The starting design is a 67-residue minibinder whose two helices, joined by a loop, lie along the helices of a predicted spore coat protein from Eubacteriales.

Target sequence: MDEKELMQDLLTSEKQVISAYSTGITETSCVNLRNTLVNNFKNAQDVQYKIFDTMRQKGWYPTKDAQATEVQQLKDQSNQMMSSLK

Starting binder: PPSEIERLLELFDNITVEQLKPDLQEIVEIAAREDPDNPVIARMVAQLARLYPRRARRRERVRRRRQ

Predicted complex (target, then binder):
């Protein structure tokens, strides 16, 4: 794997940890367990953001043109949904 | 000398391995004591436990590159 692929794999792995914590946080009624999961979630998110920001600085995330197109498509979908509610 | 990216990969591999193991051990202990029959927590623990050996193998590969 090249360096970009290794960094993407790290980012994906950390997102999976964050997702697992999020599921656990919403499914326990035990306050001590929930507080521990929230704390661990925050720490994992801090590392995930550092990995993400490193990839962004290296230009390994989608270009502005690709992101703008996806954002516009989501805005159009949201506007259509809001119109149909009326 | 290692590139900036190689240094950051090693740093992140070390952080993610060193963070996950004690965090998972703590969660298992608290869950066993305080929420022992919760299947969602058991599934979460199993998912995290599968990620740990993968991270440890990954860190070892990065360390071998520097040798």
């Amino acid at each position: 794997m090249d360096e970009k692929e290794l960094m993407q794999d790290l980012l994906t792995s950390e997102k999976q940890v964050i997702s697992a914590y999020s599921t656990g946080i919403t499914e326990t009624s035990c306050v001590n367990l929930r507080n521990t999961l929230v704390n661990n979630f925050k720490n994992a998110q801090d590392v995930q953001y550092k990995i993400f920001d490193t990839m962004r600085q290296k230009g390994w995330y989608p270009t502005k043109d690709a992101q703008a197109t996806e954002v516009q498509q989501l805005k159009d979908q949201s506007n259509q949904m809001m119109s149909s509610l009326k | 000398p290692p590139s900036e990216i190689e240094r950051l990969l090693e740093l992140f591999d070390n952080i993610t391995v060193e963070q996950l193991k004690p965090d998972l051990q703590e969660i298992v202990e608290i869950a066993a004591r305080e929420d022992p029959d919760n299947p969602v927590i058991a599934r979460m623990v199993a998912q995290l436990a599968r990620l740990y050996p993968r991270r440890a193998r990954r860190r070892e590969r990065v360390r071998r590159r520097r040798q």

In the binder's first helix, Phe12 rests against target Met7, Lys50 and Ile51, while Ile27 meets target Tyr21 and Leu37. In the second, Met44 and Leu48 cover target Ala20 and Tyr21, and Arg54, Arg55 and Arg58 pair with the target's acidic Asp9 or Glu14.

All structures and binding changes here come from computational modelling of the interface, and none is measured. Each mutant is built on the best design so far and compared with it. Swaps always refer to the binder.

With D23K, I27T and R58Q, the binder is predicted to hold the target more loosely. Lys23 stays against target Asn40, but Thr27 gives up target Tyr21 and Leu37 for a hydrogen bond to that asparagine. Gln58 hydrogen-bonds to target Asp9 where arginine made a salt bridge. Lost nonpolar contact and lost charge pairing may both contribute, and the starting design stays.

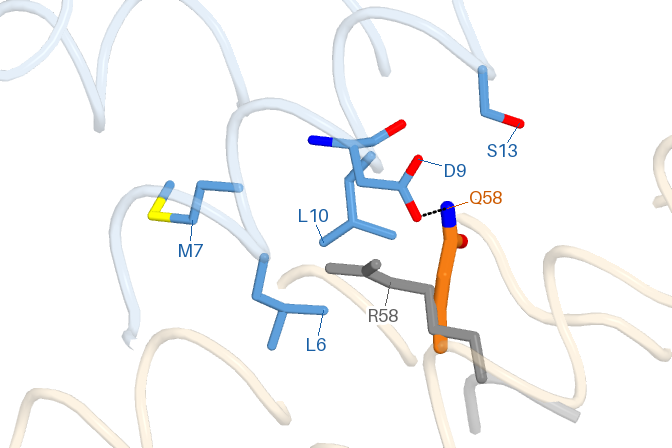
R58Q is shown with the old side chain in gray, the new one in orange, and target residues including Leu6, Asp9 and Leu10 in blue. In every panel, a dashed line is a polar contact in that particular model; the text goes by what most predictions agree on, which may be fewer bonds.

Following S3N, F12M and R54F, the complex shows greatly impaired predicted binding. Met12 keeps target Ile51 but shifts from target Met7 and Lys50 to Leu10 and Val47. Phe54 cannot form arginine's salt bridge to target Asp9, while position 3 remains peripheral. Losing either the ring at 12 or the charge at 54 could be costly.

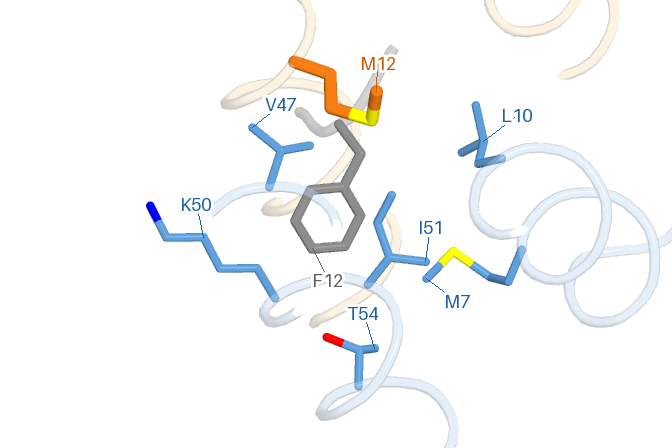
F12M is shown among target Met7, Leu10, Val47, Lys50 and Ile51.

Relative to the starting design, L8V, A31D and D35I make a much poorer predicted binder, with no reliable placement on the target. Binder Leu8 and Ala31 originally just graze the surface, while Asp35 hydrogen-bonds to target Thr28. An isoleucine side chain cannot make that bond, and Asp31 might bring a charge uncomfortably near target Leu33.

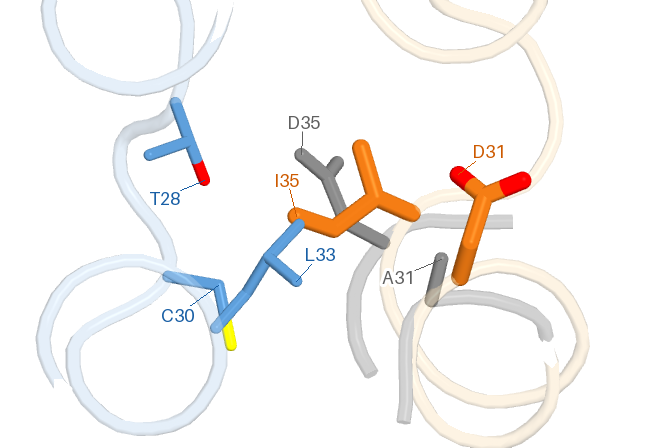
D35I and A31D appear with target Thr28, Cys30 and Leu33.

For E6I, F12I and E34Y, computed binding is far lower, and the binder's position is uncertain. The swaps remove an acid near target Glu3, which should be harmless, but also replace the ring at 12 and the glutamate that hydrogen-bonds to target Asn32. Without dependable new contacts, the cause stays open.

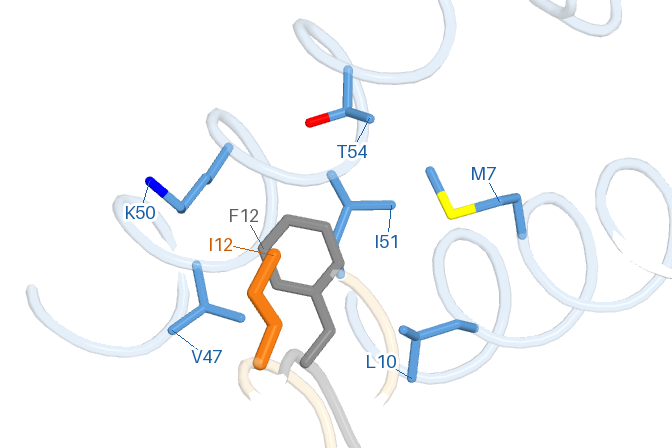
F12I appears with target Met7, Lys50 and Ile51.

Consider I5D, L9K and F12I, which sharply worsen modelled binding. Binder Ile5 lies against target Glu3, Lys58 and Trp60, whereas Asp5 sets a like charge beside that glutamate. Lys9 loses leucine's hold on target Leu6 and Met7, and Ile12 moves toward those residues, leaving target Lys50 and Ile51. Charged side chains probably suit this largely oily patch poorly.

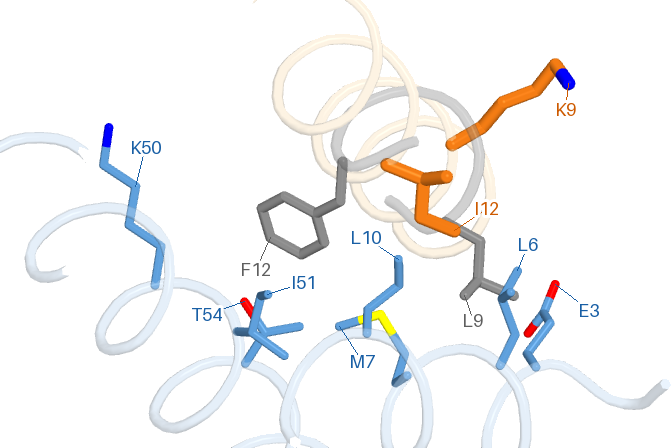
F12I and L9K are drawn with target Glu3, Leu6, Met7 and Ile51.

The prediction for E26L, I27R and R55Y is a large setback, with no trustworthy bound arrangement. In the starting design, Glu26 touches target Thr36, Ile27 covers target Tyr21 and Leu37, and Arg55 pairs with target Glu14. Putting a charge at the nonpolar site of position 27 is a plausible problem, perhaps compounded by tyrosine's bulk at 55.

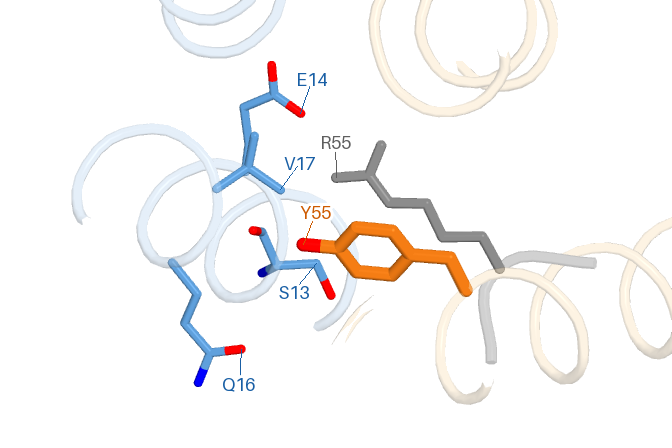
R55Y is shown with target Ser13, Glu14, Gln16 and Val17.

With I27M, M44Q and L51N, the binder is expected to bind far more loosely. Met27 retains target Leu37 but leaves target Tyr21. Gln44 touches target Thr23 in place of Ala20, Tyr21 and Leu37, and Asn51 keeps target Val17 while losing target Gln16. Together the swaps appear to thin out the hydrophobic centre of the interface.

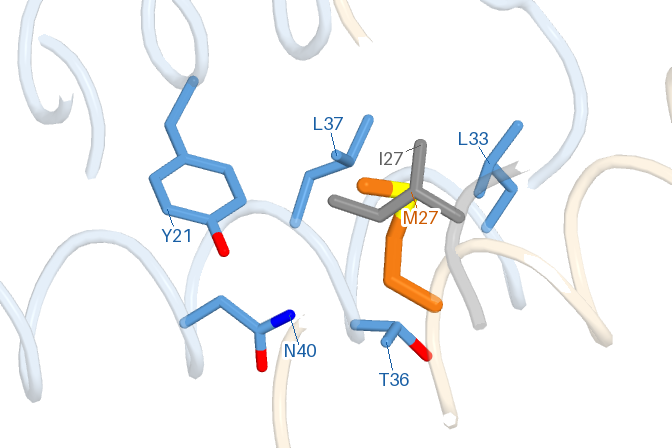
I27M is drawn among target Tyr21, Leu33, Thr36 and Leu37.

Following F12W, I27W and R58Y, the modelled complex shows severely impaired binding. Trp12 hydrogen-bonds to target Glu14 but leaves target Met7 and Lys50. Trp27 keeps isoleucine's partners and adds target Leu33, Thr36 and Asn40, while Tyr58 replaces the salt bridge to target Asp9 with a hydrogen bond. The contacts alone do not explain so large a drop, though bulky rings may disturb how the helices fit.

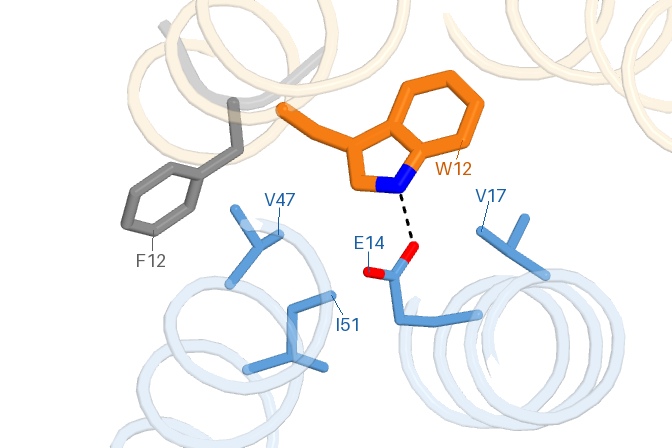
F12W is shown with target Glu14, Val47 and Ile51, with the old binder overlaid on the new pose.

Relative to the starting design, L8A, I27L and I41R give a poorer predicted binder. Ala8 now meets target Lys50, but Leu27 misses target Tyr21, and Arg41 finds no lasting partner where isoleucine fits against target Gly24, Thr28 and Leu33. Shape may matter at 27, and the shallow surface over a glycine probably favors a compact nonpolar residue at 41.

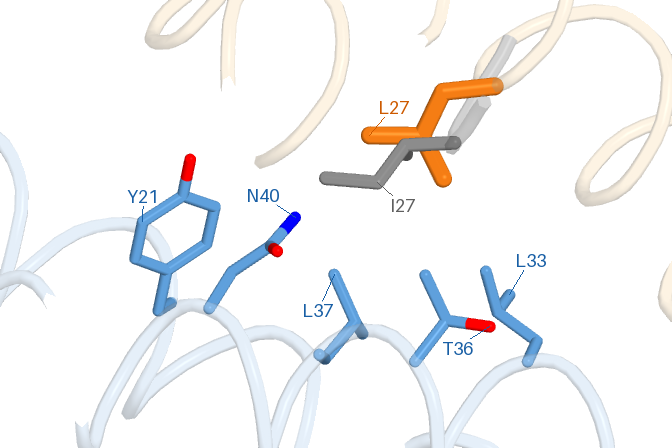
I27L appears with target Tyr21, Thr36 and Leu37.

For V40A, Q47R and L51I, predicted binding is higher. Ala40 still touches target Glu27, and binder Ile51 preserves contact with target Gln16 and Val17. Arg47 stays on target Ala20 and adds a hydrogen bond to target Ser19. Arginine's longer reach may help, although the swaps are not tested separately. All three are carried forward in the best design so far.

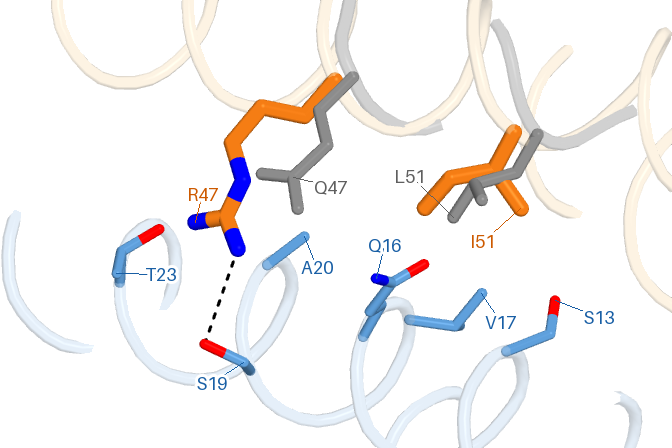
L51I and Q47R are drawn with target Gln16, Val17, Ser19 and Ala20.

Now take A40Y, I41Y and R55H, which greatly worsen computed binding. Tyr40 remains against target Glu27. Tyr41 hydrogen-bonds to target Thr28 but loses target Gly24 and Leu33, suggesting that the ring fits poorly in isoleucine's place. The shorter His55 loses arginine's bonds to target Ser13 and Glu14.

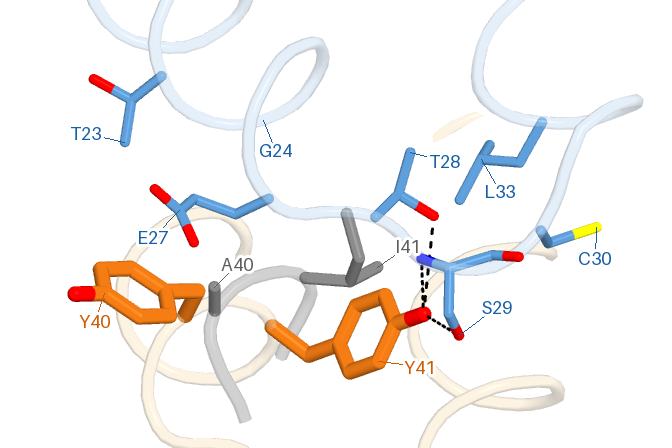
I41Y and A40Y are shown with target Gly24, Glu27, Thr28 and Leu33.

F12V, A40R and R55Q amount to a major predicted setback. Arg40 gains a salt bridge to target Glu27, while Gln55 loses the one to target Glu14 but still hydrogen-bonds to target Ser13. Val12 retains only target Ile51 from phenylalanine's partners, so it is probably too small to span this surface.

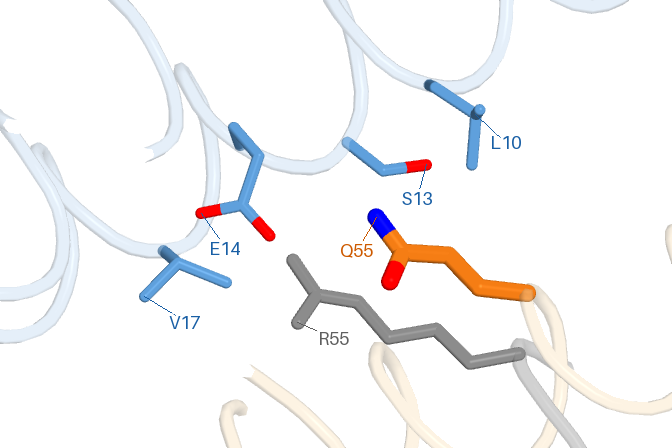
R55Q appears with target Leu10, Ser13 and Glu14.

With E34Q, M44V and L48Y, the binder is predicted to bind much more loosely, and no dependable complex emerges. Binder Met44 and Leu48 normally share the surface around target Ala20 and Tyr21, so valine might leave a gap while tyrosine crowds it. Gln34 could in principle preserve glutamate's hydrogen bond to target Asn32, but these readings are tentative.

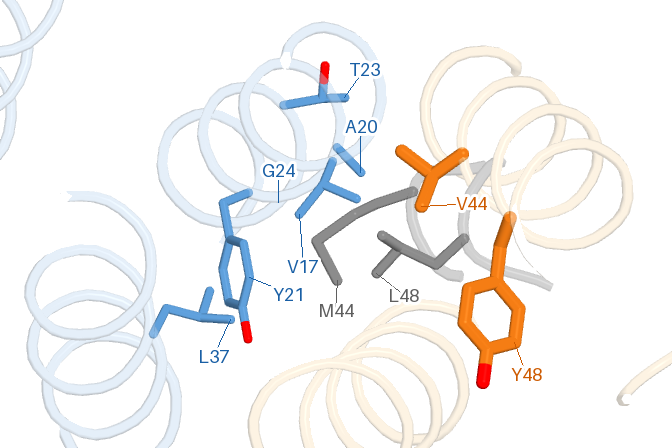
M44V and L48Y are drawn with target Val17, Ala20, Tyr21 and Leu37.

Following L9Y, D23N and I51T, the complex shows much weaker computed binding. Tyr9 keeps target Leu6 and Met7 while trading target Glu3 for Leu10, and Asn23 stays on target Asn40. Thr51 loses target Gln16, and nearby binder Arg55 loses part of its contact with target Ser13. Extra bulk at 9 or polarity at 51 may be responsible, though the contact changes are modest for such a loss.

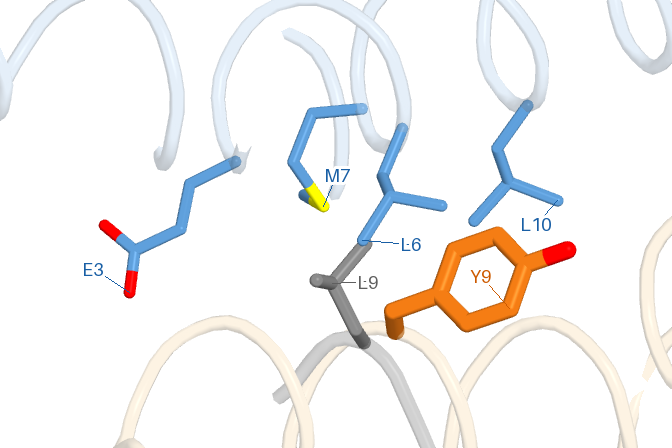
L9Y is shown with target Glu3, Leu6, Met7 and Leu10.

Relative to the best design so far, L9I, D13A and R65L make a better predicted binder. Ile9 meets target Glu3, Leu6 and Met7 just as leucine does. Ala13, like aspartate, only brushes target Leu10, and position 65 shifts its glancing contact from target Met1 to Leu6. Binder Phe12 also gains target Leu10. The contacts offer no clear cause, but removing charges near leucines may help. All three swaps are kept.

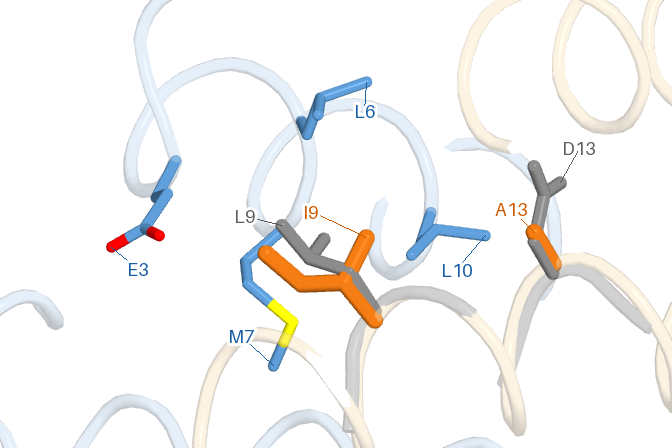
L9I and D13A appear with target Glu3, Leu6, Met7 and Leu10.

For I5M, E6M and R55Q, modelled binding is about steady. Met5 extends beyond target Trp60 to Glu3, Thr54 and Lys58, and Met6 replaces a like-charge encounter with target Glu3 by contact with target Leu6. Gln55 loses target Ser13 and holds target Glu14 through a hydrogen bond instead of a salt bridge. Gains and losses may cancel, and the mutant is not adopted.

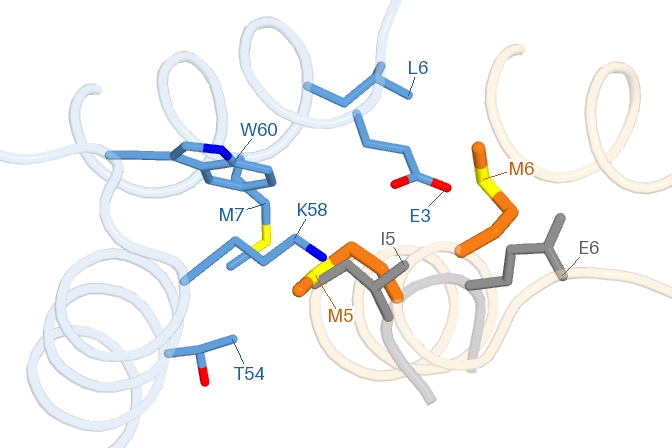
I5M and E6M are drawn with target Glu3, Leu6, Thr54, Lys58 and Trp60.

Consider I9V, I27R and A31R, which badly worsen predicted binding and leave the binder's placement unresolved. Valine shortens the side chain facing target Leu6 and Met7. The arginines replace nonpolar residues near target Tyr21, Leu37 and Leu33, again suggesting that this patch accommodates charge poorly.

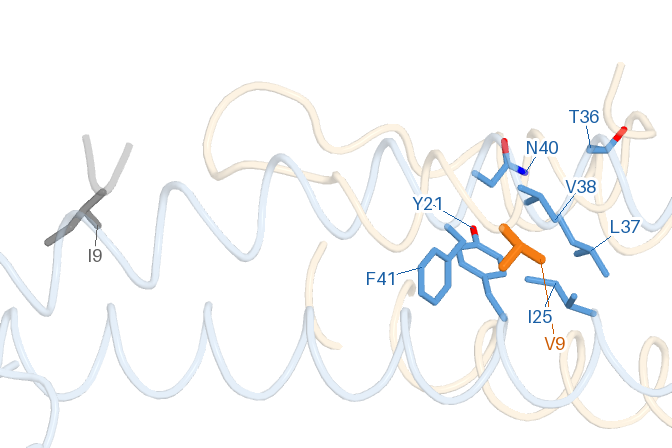
The mutant carrying I9V is overlaid on the earlier design's pose, with target Tyr21, Thr36, Leu37 and Asn40 drawn.

The prediction for I5M, A13S and T16V is a roughly neutral change. Met5 again spreads beyond target Trp60, here also reaching target Met7. Ser13 remains marginal, like alanine, and Val16 only skims target Glu14, which threonine rests against. Broader contact at 5 brings no clear net benefit in this combination, so the best design so far stands.

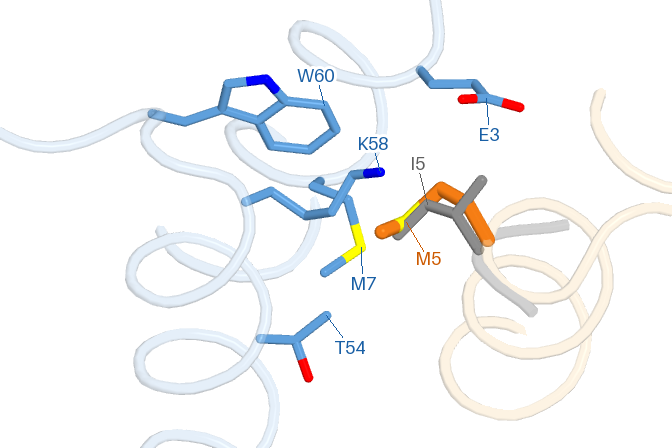
I5M is shown among target Glu3, Met7, Thr54, Lys58 and Trp60.

With E6K, I30Q and R55Q, the binder is expected to bind about as well as the best design so far. Lys6 lies against target Glu3 without glutamate's like charge. Gln30 keeps target Leu33 and hydrogen-bonds to target Thr36 and the Asn32 backbone, while binder Glu34 loses that asparagine. Gln55 again leaves target Ser13 and hydrogen-bonds to target Glu14. These polar exchanges seem to balance, and none is kept.

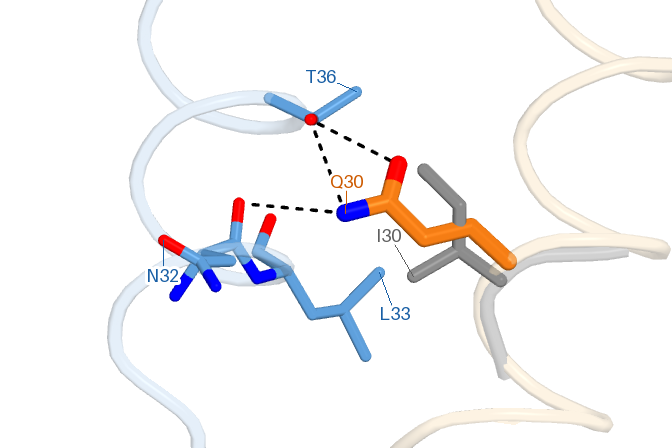
I30Q appears with target Asn32, Leu33 and Thr36.

The best design overall combines L9I, D13A, V40A, Q47R, L51I and R65L. It is predicted to bind far better than the starting design, and its interface is modelled with confidence.

Final binder: PPSEIERLIELFANITVEQLKPDLQEIVEIAAREDPDNPAIARMVARLARIYPRRARRRERVRRLRQ

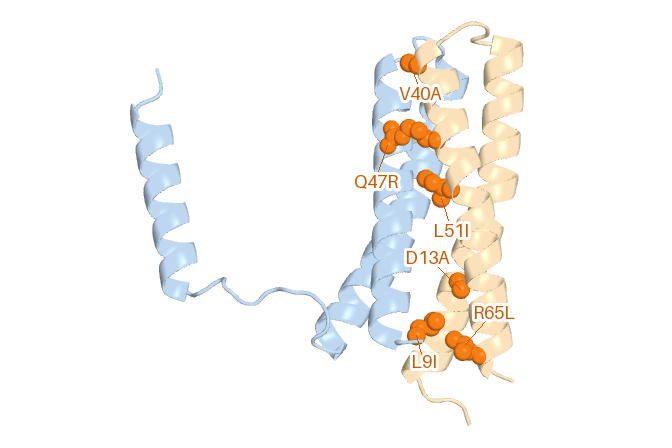
The whole final complex shows the target in pale blue and the binder in pale orange, with side chains that differ from the start as orange spheres.

For this target, the predictions favor a closely fitted hydrophobic strip. Binder Ile9 and the aromatic Phe12 cover the region of target Leu6, Met7, Leu10 and Ile51. Aliphatic side chains at binder positions 27, 41, 48 and 51, together with Met44, cover the surface around target Val17, Ala20, Tyr21, Gly24, Leu33 and Leu37. Every mutant that replaces binder Phe12, Ile27, Ile41 or Met44 fares worse, although always alongside other swaps.

Around that strip, the predictions favor polar partners: binder Asp35 for target Thr28, binder Arg47 for target Ser19, and binder Arg58 for target Asp9. Binder Arg55 suits target Glu14, though glutamine is tolerated in the combinations where it still bonds to that residue. Binder positions 5, 6 and 30 also allow some variety. The changes to avoid, by these predictions, are new charges or bulky rings within the strip and smaller or more polar replacements at its centre. The favored designs keep that centre intact and make modest adjustments around it.